Biochemist: The target is a family 1 glycosyl transferase from Erwiniaceae, or possibly one domain of it, and the binder is a 68-residue miniprotein.

Target sequence: MKKICYFINSDWYFDLHWLERAMSAKNDGFEVCVITRFHGDRFLKKFTELGVHCFPLPLKERSYNVFGFVYFSVETFRILNNLKPSLIHAVTIKPIIVGGLYSKIFSKPFVANVVGLGRVFKPVSWSGKVIKKSVCELYSYIFSNKKSRIIFEHKDDFSVFTQYVRFNSQQAAVIDGCGVDTELYNYSVEQYYEQPVVLFASRMLHNKGLSALINIKKSLAAAGSPFRLLVAGILVDDDPDAIKKADIERWVKEGSIEWLGTRNDIDSLISQVNVVALPTLYPEGVPRILIESASKGRACIAYDSGGCKSIIINGYNGYLIPKGDEDAFCLHLRKLLDNKDLREVMGINGRNLVIEKFSSSEVIAKTIKIYNTVSD

Starting binder: MSDDIRESLEYIFNIFLRMDEFAIIYNEYGLTQEQLIAFGFFVLFNADEGLSIYETYDRFQDFMRRLR

The predicted pose of the binder on its target:
């Protein structure tokens, strides 16, 4: 029986983005193992009950973040040496480096998901520049392993990666984002409101563009196109780009936003809004909120950043705006706000696009095919 | 130590040594190959953008002492 070992930073990320694929691999005859940090017992119990063999890594503490990489790497190598997996699948930079170096050293089959090239590829400091160059050189070394495969969520990440990392392009595949459960995120007719409702949902990072959207709201209100701005997401503690709670409180007091906090009912929330906006400014994977919103039949508007072009076809299911062009974003958002018939057509188009390209079954099938190819 | 592991460590060492900032620390403090590799990975996952390379190295040394 072939053992596949997933190597992912956090239990909740494995649950949200990878568990369905892992269970499909299990049903296809793989023994499934996961190396990750567990933030409590909830997911450890869940994954164990599903027949996943779990290997916890140390909890994240401020004093232990300094120890994190060394202990993380040594413990990971120890687990992998004992487990002897047929295949390692790593997601994001830290697991890719640690798992990829192990796989290169011991000539193991290795699959890497390069998810968002993000801040690493936009350095401003000496350490940022050194980190980028070091990561790219380490990736070039890791992917010289002929038993490795590289998965990208969209073509822009592949294109950027090719500029900085040496690898065989035959080892790479583009698999458009994570799939969505189209029955859970089923089409719903828009509700009528006197003021249209716009949803912004993301982690609370400045580069996701919430402040730009607030500025646009002020401009459109002054121009006779007011709207309600609902904001959902997670406050982030450990990121220099994190939006501070005080800023959110100020925007609520000003009436600039309606703050919903963290939500576990995103499908219901999308049903309550007319437009979904994500003016993100840096490359990332295909944003799940855009896939989910399109699946439920909502027109979407975003900058042409990272994976957004994989889910928004300009003029078809929403608007894809040149990155950073706030005036164009404002213009096209107004067009969506003022034109219910346009939103309805774009919503239907988005639903059909998601059914065709972003169903979970297609993403899973492509992923399992890679596993079968590389593991033998 | 197997030849595969030794060759990989030498390759990683040379990746880090090609970075000017790492080369400065390597030469100035007389690091071993293993110490440079450890420092390189420490920077990759623990660097504070507000700190100089020397302040970052001081934090690395504090980190290494706490492992003992």
């Amino acid at each position: 029986m072939k053992k596949i070992c997933y190597f992912i930073n956090s239990d909740w990320y494995f649950d949200l983005h990878w568990l369905e694929r892992a269970m499909s691999a299990k049903n296809d005859g793989f023994e499934v193992c996961v190396i990750t940090r567990f933030h409590g017992d909830r997911f450890l119990k869940k994954f164990t009950e599903l027949g996943v063999h779990c290997f916890p890594l140390p909890l994240k503490e401020r004093s232990y973040n300094v120890f994190g990489f060394v202990y993380f790497s040594v413990e990971t190598f120890r687990i992998l040496n004992n487990l002897k997996p047929s295949l390692i699948h790593a997601v994001t930079i830290k697991p890719i480096i640690v798992g990829g170096l192990y796989s290169k050293i011991f000539s193991k089959p290795f699959v890497a998901n390069v998810v968002g090239l993000g801040r690493v590829f936009k350095p401003v400091s000496w350490s940022g520049k050194v980190i980028k160059k070091s990561v790219c050189e380490l990736y070039s070394y890791i992917f010289s392993n002929k038993k490795s495969r590289i998965i990208f969520e969209h073509k822009d990440d592949f294109s950027v990666f090719t500029q900085y990392v040496r690898f065989n392009s035959q080892q790479a595949a583009v698999i458009d984002g994570c799939g969505v459960d189209t029955e859970l995120y089923n089409y719903s007719v828009e509700q009528y409101y006197e003021q249209p409702v716009v949803l912004f949902a993301s982690r609370m990072l400045h580069n996701k563009g919430l402040s730009a959207l607030i500025n646009i709201k002020k401009s459109l209100a002054a121009a006779g196109s007011p709207f309600r701005l609902l904001v959902a997401g997670i406050l982030v503690d450990d990121d220099p780009d994190a939006i501070k709670k005080a800023d959110i409180e100020r925007w609520v007091k000003e009436g600039s936003i309606e703050w919903l906090g963290t939500r576990n009912d995103i499908d219901s929330l999308i049903s309550q809004v007319n437009v979904v906006a994500l003016p993100t400014l840096y490359p990332e994977g295909v944003p799940r909120i855009l896939i989910e919103s399109a699946s439920k039949g909502r027109a979407c508007i975003a900058y042409d950043s990272g994976g957004c072009k994989s889910i928004i076809i300009n003029g078809y299911n929403g608007y894809l705006i040149p990155k950073g062009d706030e005036d164009a974003f404002c213009l096209h958002l107004r067009k969506l706000l003022d034109n219910k018939d346009l939103r309805e057509v774009m919503g239907i188009n988005g639903r059909n696009l998601v059914i065709e390209k972003f169903s979970s079954s297609e993403v899973i099938a492509k992923t399992i095919k890679i596993y079968n190819t590389v593991s033998d | 130590m197997s030849d595969d592991i030794r060759e990989s460590l030498e390759y990683i060492f040379n990746i880090f040594l090609r970075m000017d900032e790492f080369a400065i620390i390597y030469n100035e403090y007389g690091l071993t190959q293993e110490q440079l590799i450890a420092f390189g990975f420490f920077v990759l996952f623990n660097a504070d953008e507000g700190l100089s390379i020397y302040e970052t190295y001081d934090r690395f040394q504090d980190f290494m002492r706490r492992l003992r």

How does the binder sit?

Structural biologist: Every structure and binding outcome here comes from computational prediction, with nothing measured. The binder covers a largely hydrophobic, mostly helical patch. Its first helix lies along the target's Leu101, Ile105, Leu138 and Tyr141, and its Arg18 forms a salt bridge with the target's Glu137. Binder residues Met19, Glu21 and Phe22 gather around the target's Val130. From the third helix, Phe41 and Phe45 meet the target's Phe69, while the fourth helix reaches the target's Trp126 and Phe67. This design is our first reference, and each new design alters the best binder so far.

Biochemist: Is Ile5→Tyr with Glu49→Val a gain-of-affinity combination?

Structural biologist: No, predicted affinity falls sharply. In the first helix, Ile5 rests on the target's Phe106, whereas the bulkier tyrosine only grazes the target's Ile105. Glu49, in a binder loop, lies against the target's Ser125, and valine merely brushes that serine and Ser127. The binder's Met19 also loses the target's Val130 and Ser134. Both new side chains seem to fit loosely, but I can't divide the blame.

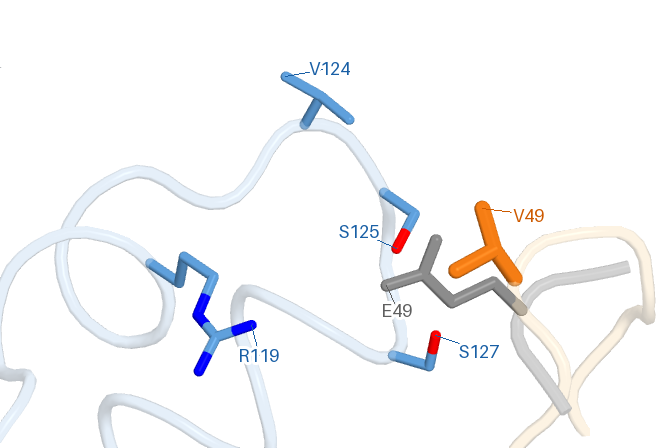
Glu49→Val beside the target's Ser125 and Ser127, with the old side chain in gray, the new one in orange and target residues in blue. In every panel, a dashed line is a polar contact in that particular model; the discussion ignores those that don't recur across predictions.

Biochemist: Does Glu21→Ala with Leu51→Gln compromise recognition of the target?

Structural biologist: Yes, recognition is predicted to suffer. Glu21, in the second helix, spans the target's Trp126 and Val130, but alanine reaches only the tryptophan. Loop position 51 keeps its hydrogen bond to Trp126, which uses the binder's backbone. The binder's Phe16 and Met19 also lose contact with the target's Ser134 and Val130, respectively. Thinner coverage of this helix may be the cost, though either change could contribute.

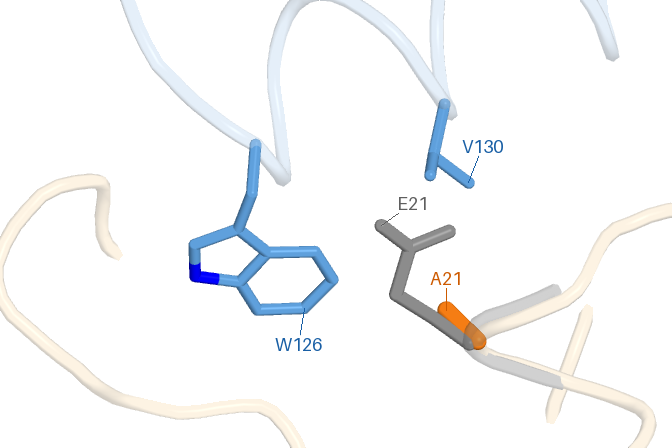
Glu21→Ala next to the target's Trp126 and Val130.

Biochemist: How should the design with Glu21→Asp and Leu67→Ser rank against the reference?

Structural biologist: Below it in predicted binding. Aspartate keeps the charge but is a carbon shorter, and it touches the target's Val130 without reaching Trp126. In the fourth helix, Leu67 leans on the target's Phe67, while the small, polar serine finds no lasting partner. The binder's Phe16 and Met19 lose the same contacts as before. Reach may matter at position 21, but neither shortening appears alone.

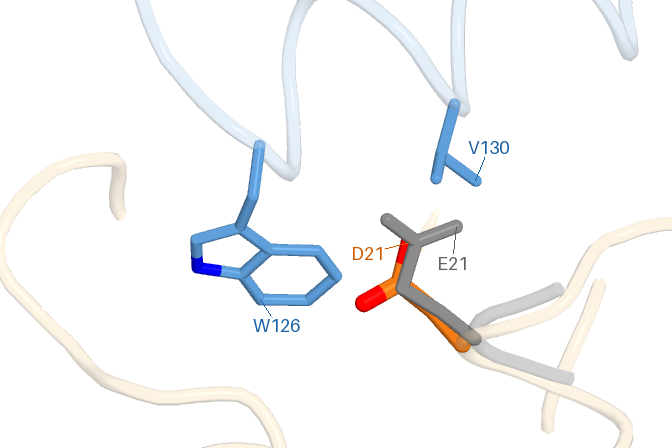
Glu21→Asp with the target's Trp126 and Val130.

Biochemist: Which better describes the Asn46→Glu design, a stronger binder than the reference or a weaker one?

Structural biologist: Neither; it is predicted to bind about equally. Asn46, in the third helix, contacts the target's Val66. Glutamate gives that up and skims the target's Gly68 and Phe69, while the binder's Leu44 picks up the target's Ser134. The asparagine's contact appears dispensable, but with no gain the reference stays.

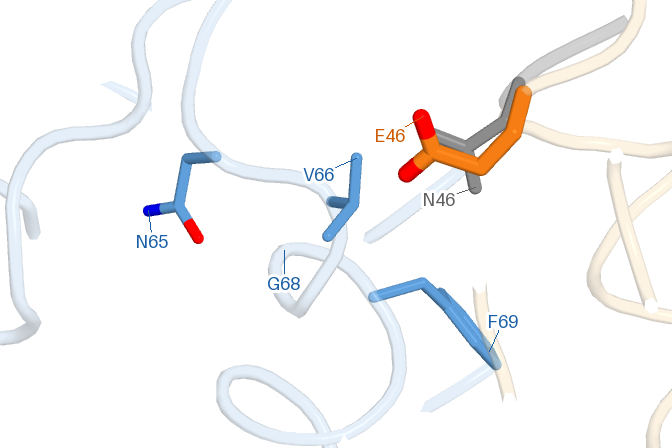
Asn46→Glu near the target's Val66, Gly68 and Phe69.

Biochemist: Does Ser8→Asp bring a gain in affinity?

Structural biologist: No, it reduces predicted affinity. Ser8, in the first helix, sits against the target's Ile105 and Tyr141 and hydrogen-bonds to the tyrosine. Aspartate keeps all of that, but its neighbors shift. The binder's Ile5 loses the target's Phe106, and its Ile12 trades the target's Leu101 and Leu138 for Tyr141. I infer that a larger, charged group is awkward on this greasy surface and disturbs the helix's fit.

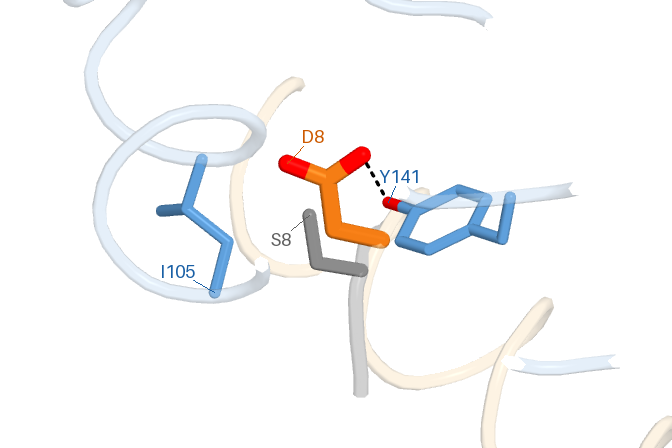
Ser8→Asp against the target's Ile105 and Tyr141.

Biochemist: Is recognition compromised by Leu51→Glu with Arg59→Met?

Structural biologist: Yes, the prediction is for poorer recognition. The backbone hydrogen bond from position 51 to the target's Trp126 survives again. Arg59, in the fourth helix, has only a glancing contact with the target's Val66, and methionine has no consistent one. Those small local differences don't explain the result. Farther away, the binder's Ile12, Phe16 and Met19 all lose contacts, so the effect may be indirect.

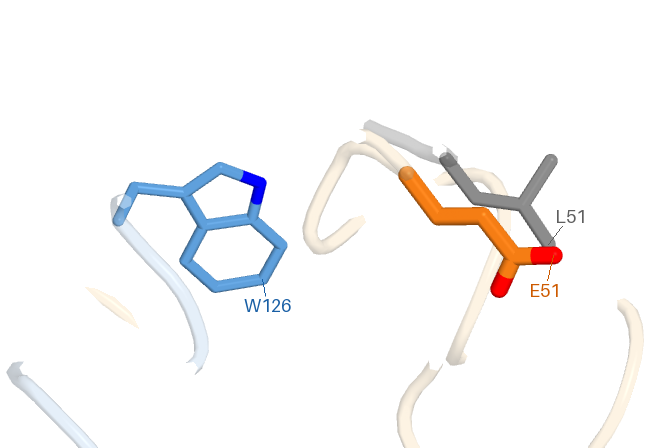
Leu51→Glu beside the target's Trp126.

Biochemist: Where does the design with Phe45→Leu and Thr56→Asp rank?

Structural biologist: Far below the reference in predicted binding, with no reliable bound arrangement to inspect. In the reference, Phe45 nestles among the target's Phe69, Lys94 and Ile97, and Thr56, in the fourth helix, lightly touches the target's Trp126. Leucine may underfill the ring's space, or aspartate may bring an unwelcome charge near the tryptophan. The pair can't separate those explanations.

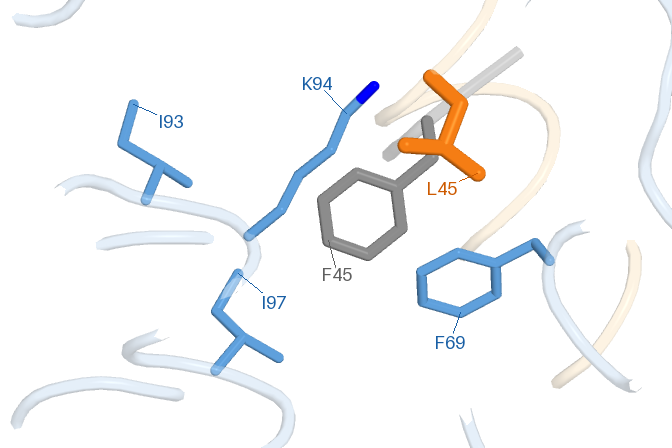
Phe45→Leu among the target's Phe69, Ile93, Lys94 and Ile97.

Biochemist: Do Leu44→Ile and Ile53→Val together make a stronger binder or a weaker one?

Structural biologist: A stronger one, by prediction. In the third helix, Leu44 contacts the target's Ile131, whereas isoleucine settles against Ser134 and Val135, farther along the same target helix. In the fourth helix, valine keeps Ile53's contact with the target's Trp126. The gain comes even though the binder's Ile5 and Phe42 let go of the target's Phe106 and Val66. Both changes preserve hydrophobicity, so a better match of shape is plausible, though neither earns the credit alone. Both carry forward in the new reference.

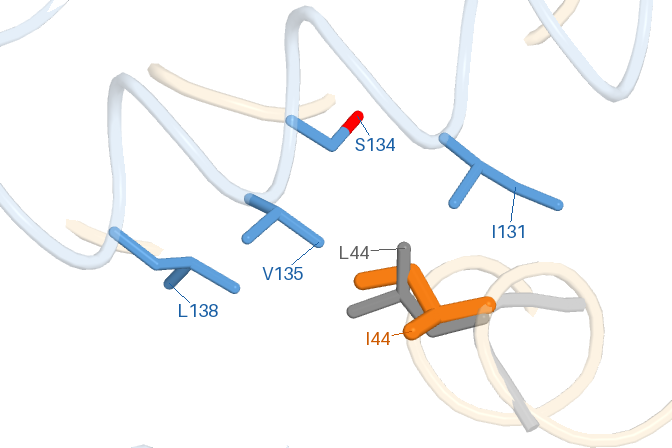
Leu44→Ile alongside the target's Ile131, Ser134, Val135 and Leu138.

Biochemist: Is Ser8→Ala a gain-of-affinity substitution?

Structural biologist: Yes, predicted affinity improves. Alanine still fits against the target's Ile105 and Tyr141, although it cannot make serine's hydrogen bond. The binder's Ile5 regains the target's Phe106, and its Phe41 adds the target's Ile97. Aspartate kept that hydrogen bond and fared worse, so a small, nonpolar side chain seems to matter more here than the bond does. Alanine's preference for helices may also help. Ala8 joins Ile44 and Val53 in the reference.

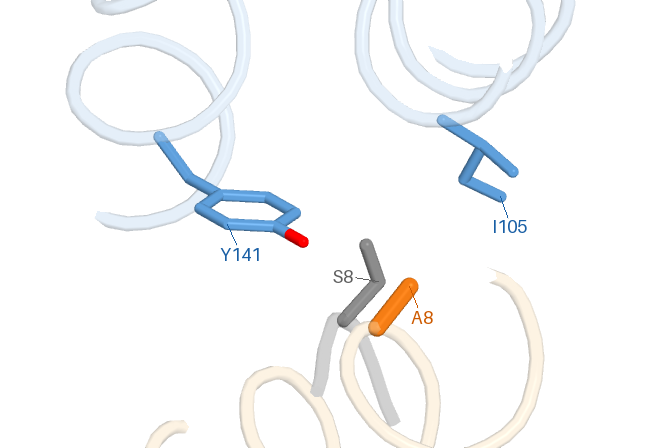
Ser8→Ala against the target's Ile105 and Tyr141.

Biochemist: Does Asp4→Lys with Met19→Gln compromise recognition?

Structural biologist: Yes, severely in the prediction, which yields no dependable placement of the binder. In the reference, Asp4 in the first helix hardly reaches the target's Ile105, while Met19, in the following loop, lies across the target's Val130, Lys133 and Ser134. Putting a polar amide in place of that well-used hydrophobic side chain is the likelier cause, but the charge reversal at position 4 could contribute.

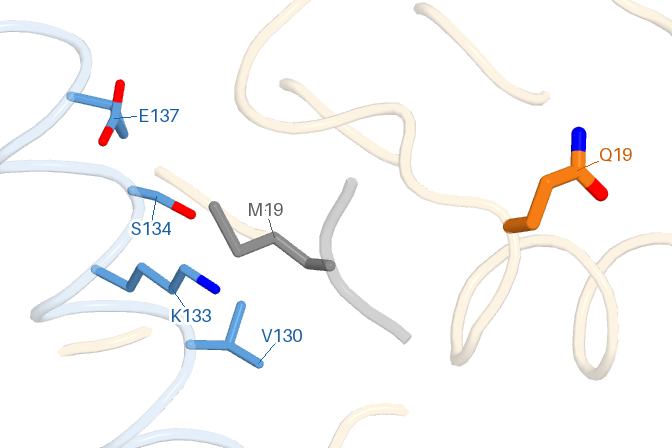
Met19→Gln, overlaid on the reference's pose, with the target's Val130, Lys133, Ser134 and Glu137.

Biochemist: How should Phe63→Met rank against the reference?

Structural biologist: About level in predicted binding. Phe63, in the fourth helix, covers the target's loop at Val66, Phe67 and Gly68. Methionine keeps only Val66, at no evident cost, which suggests that an aromatic ring is optional here. The reference keeps its phenylalanine.

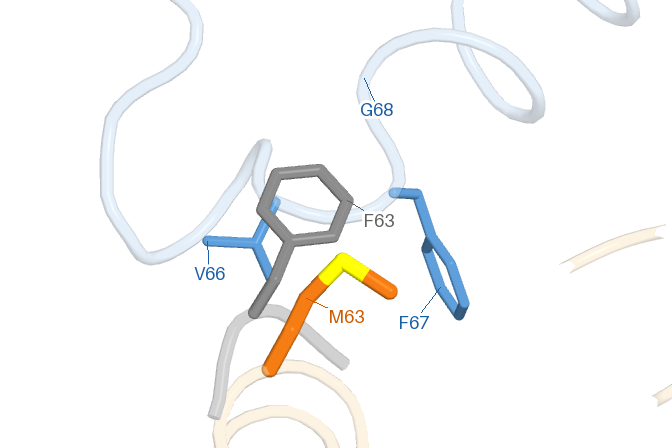
Phe63→Met by the target's Val66, Phe67 and Gly68.

Biochemist: Is the design with Phe22→Lys and Phe41→Tyr a stronger binder or a weaker one?

Structural biologist: A much weaker one is predicted, and its position on the target is uncertain. In the reference, Phe22 rests on the target's Val130, and Phe41 sits among the target's Phe69, Ile97 and Leu138. Lysine would bring a charge, and tyrosine a hydroxyl, to nonpolar surroundings. Either could be costly, since burying such groups strips away their water.

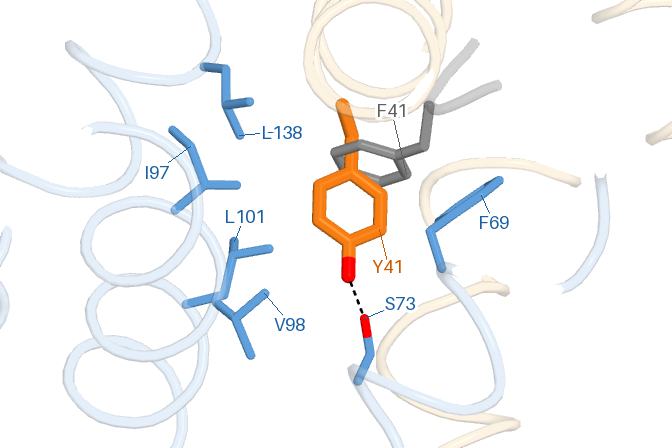
Phe41→Tyr surrounded by the target's Phe69, Ile97, Leu101 and Leu138.

Biochemist: Does Phe41→Met raise affinity?

Structural biologist: No, predicted affinity drops. Methionine touches the same target residues, Phe69, Ile97 and Leu138, so the identity of the partners doesn't explain it. A flexible chain probably fills this space less well than a broad, rigid ring. The same swap is tolerated at binder position 63, so the two phenylalanines appear to do different jobs.

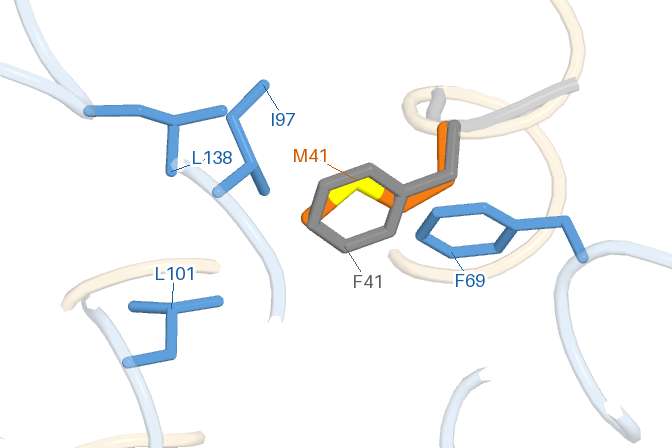
Phe41→Met among the target's Phe69, Ile97, Leu101 and Leu138.

Biochemist: Does combining Met19→Gln with Phe41→Met compromise recognition?

Structural biologist: Yes, predicted recognition deteriorates greatly, and no trustworthy complex emerges. With Phe41→Met alone, the loss is smaller and the binder stays seated, so Met19→Gln adds real damage, at least in this combination. That supports the inference that Met19's contact with the target's Val130, Lys133 and Ser134 helps anchor the binder.

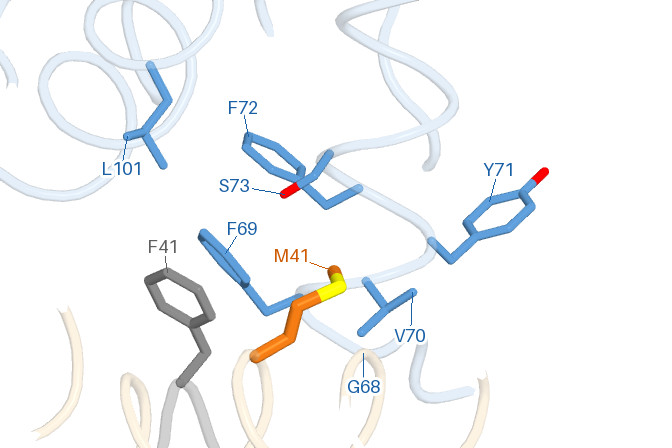
Phe41→Met, overlaid on the reference's pose, near the target's Phe69, Val70, Ser73 and Leu101.

Biochemist: Which design is best overall?

Structural biologist: The one carrying Ser8→Ala, Leu44→Ile and Ile53→Val. It is predicted to bind better than the starting design, and its interface is modelled with confidence.

Final binder: MSDDIREALEYIFNIFLRMDEFAIIYNEYGLTQEQLIAFGFFVIFNADEGLSVYETYDRFQDFMRRLR

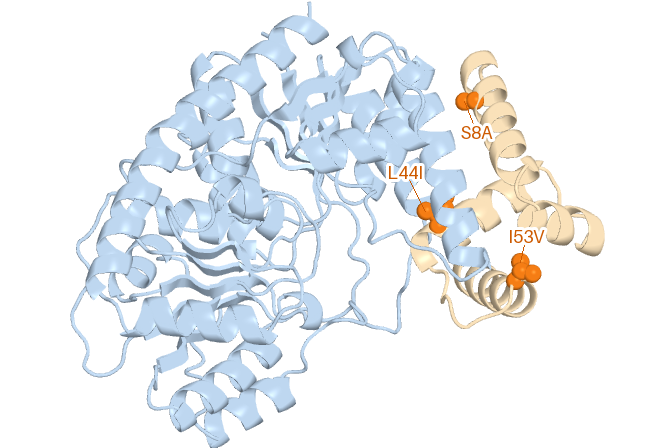
The whole final complex, with the target in pale blue, the binder in pale orange and the side chains that differ from the start as orange spheres.

Biochemist: What does this target want from a binder?

Structural biologist: The predictions favor closely fitted hydrophobic side chains. The clearest preferences are a small, nonpolar residue at binder position 8, facing the target's Ile105 and Tyr141, and phenylalanine at 41, facing the target's Phe69, Ile97 and Leu138. They also favor methionine at 19, across the target's Val130, Lys133 and Ser134. Ile44 and Val53 are favored as a pair, against the target's Val135 and Trp126.

The binder's Ile5, Glu21, Phe22, Phe45, Glu49, Leu51 and Leu67 look worth keeping, though the evidence comes only from paired changes. Its Ile12, Ile15 and Arg18 salt bridge are part of the interface but go untested. Positions 46 and 63 each tolerate the replacement tried. The predictions argue against a charge at 8, a polar amide at 19 and giving up the ring at 41, and against preserving a hydrogen bond at the expense of the hydrophobic fit around it.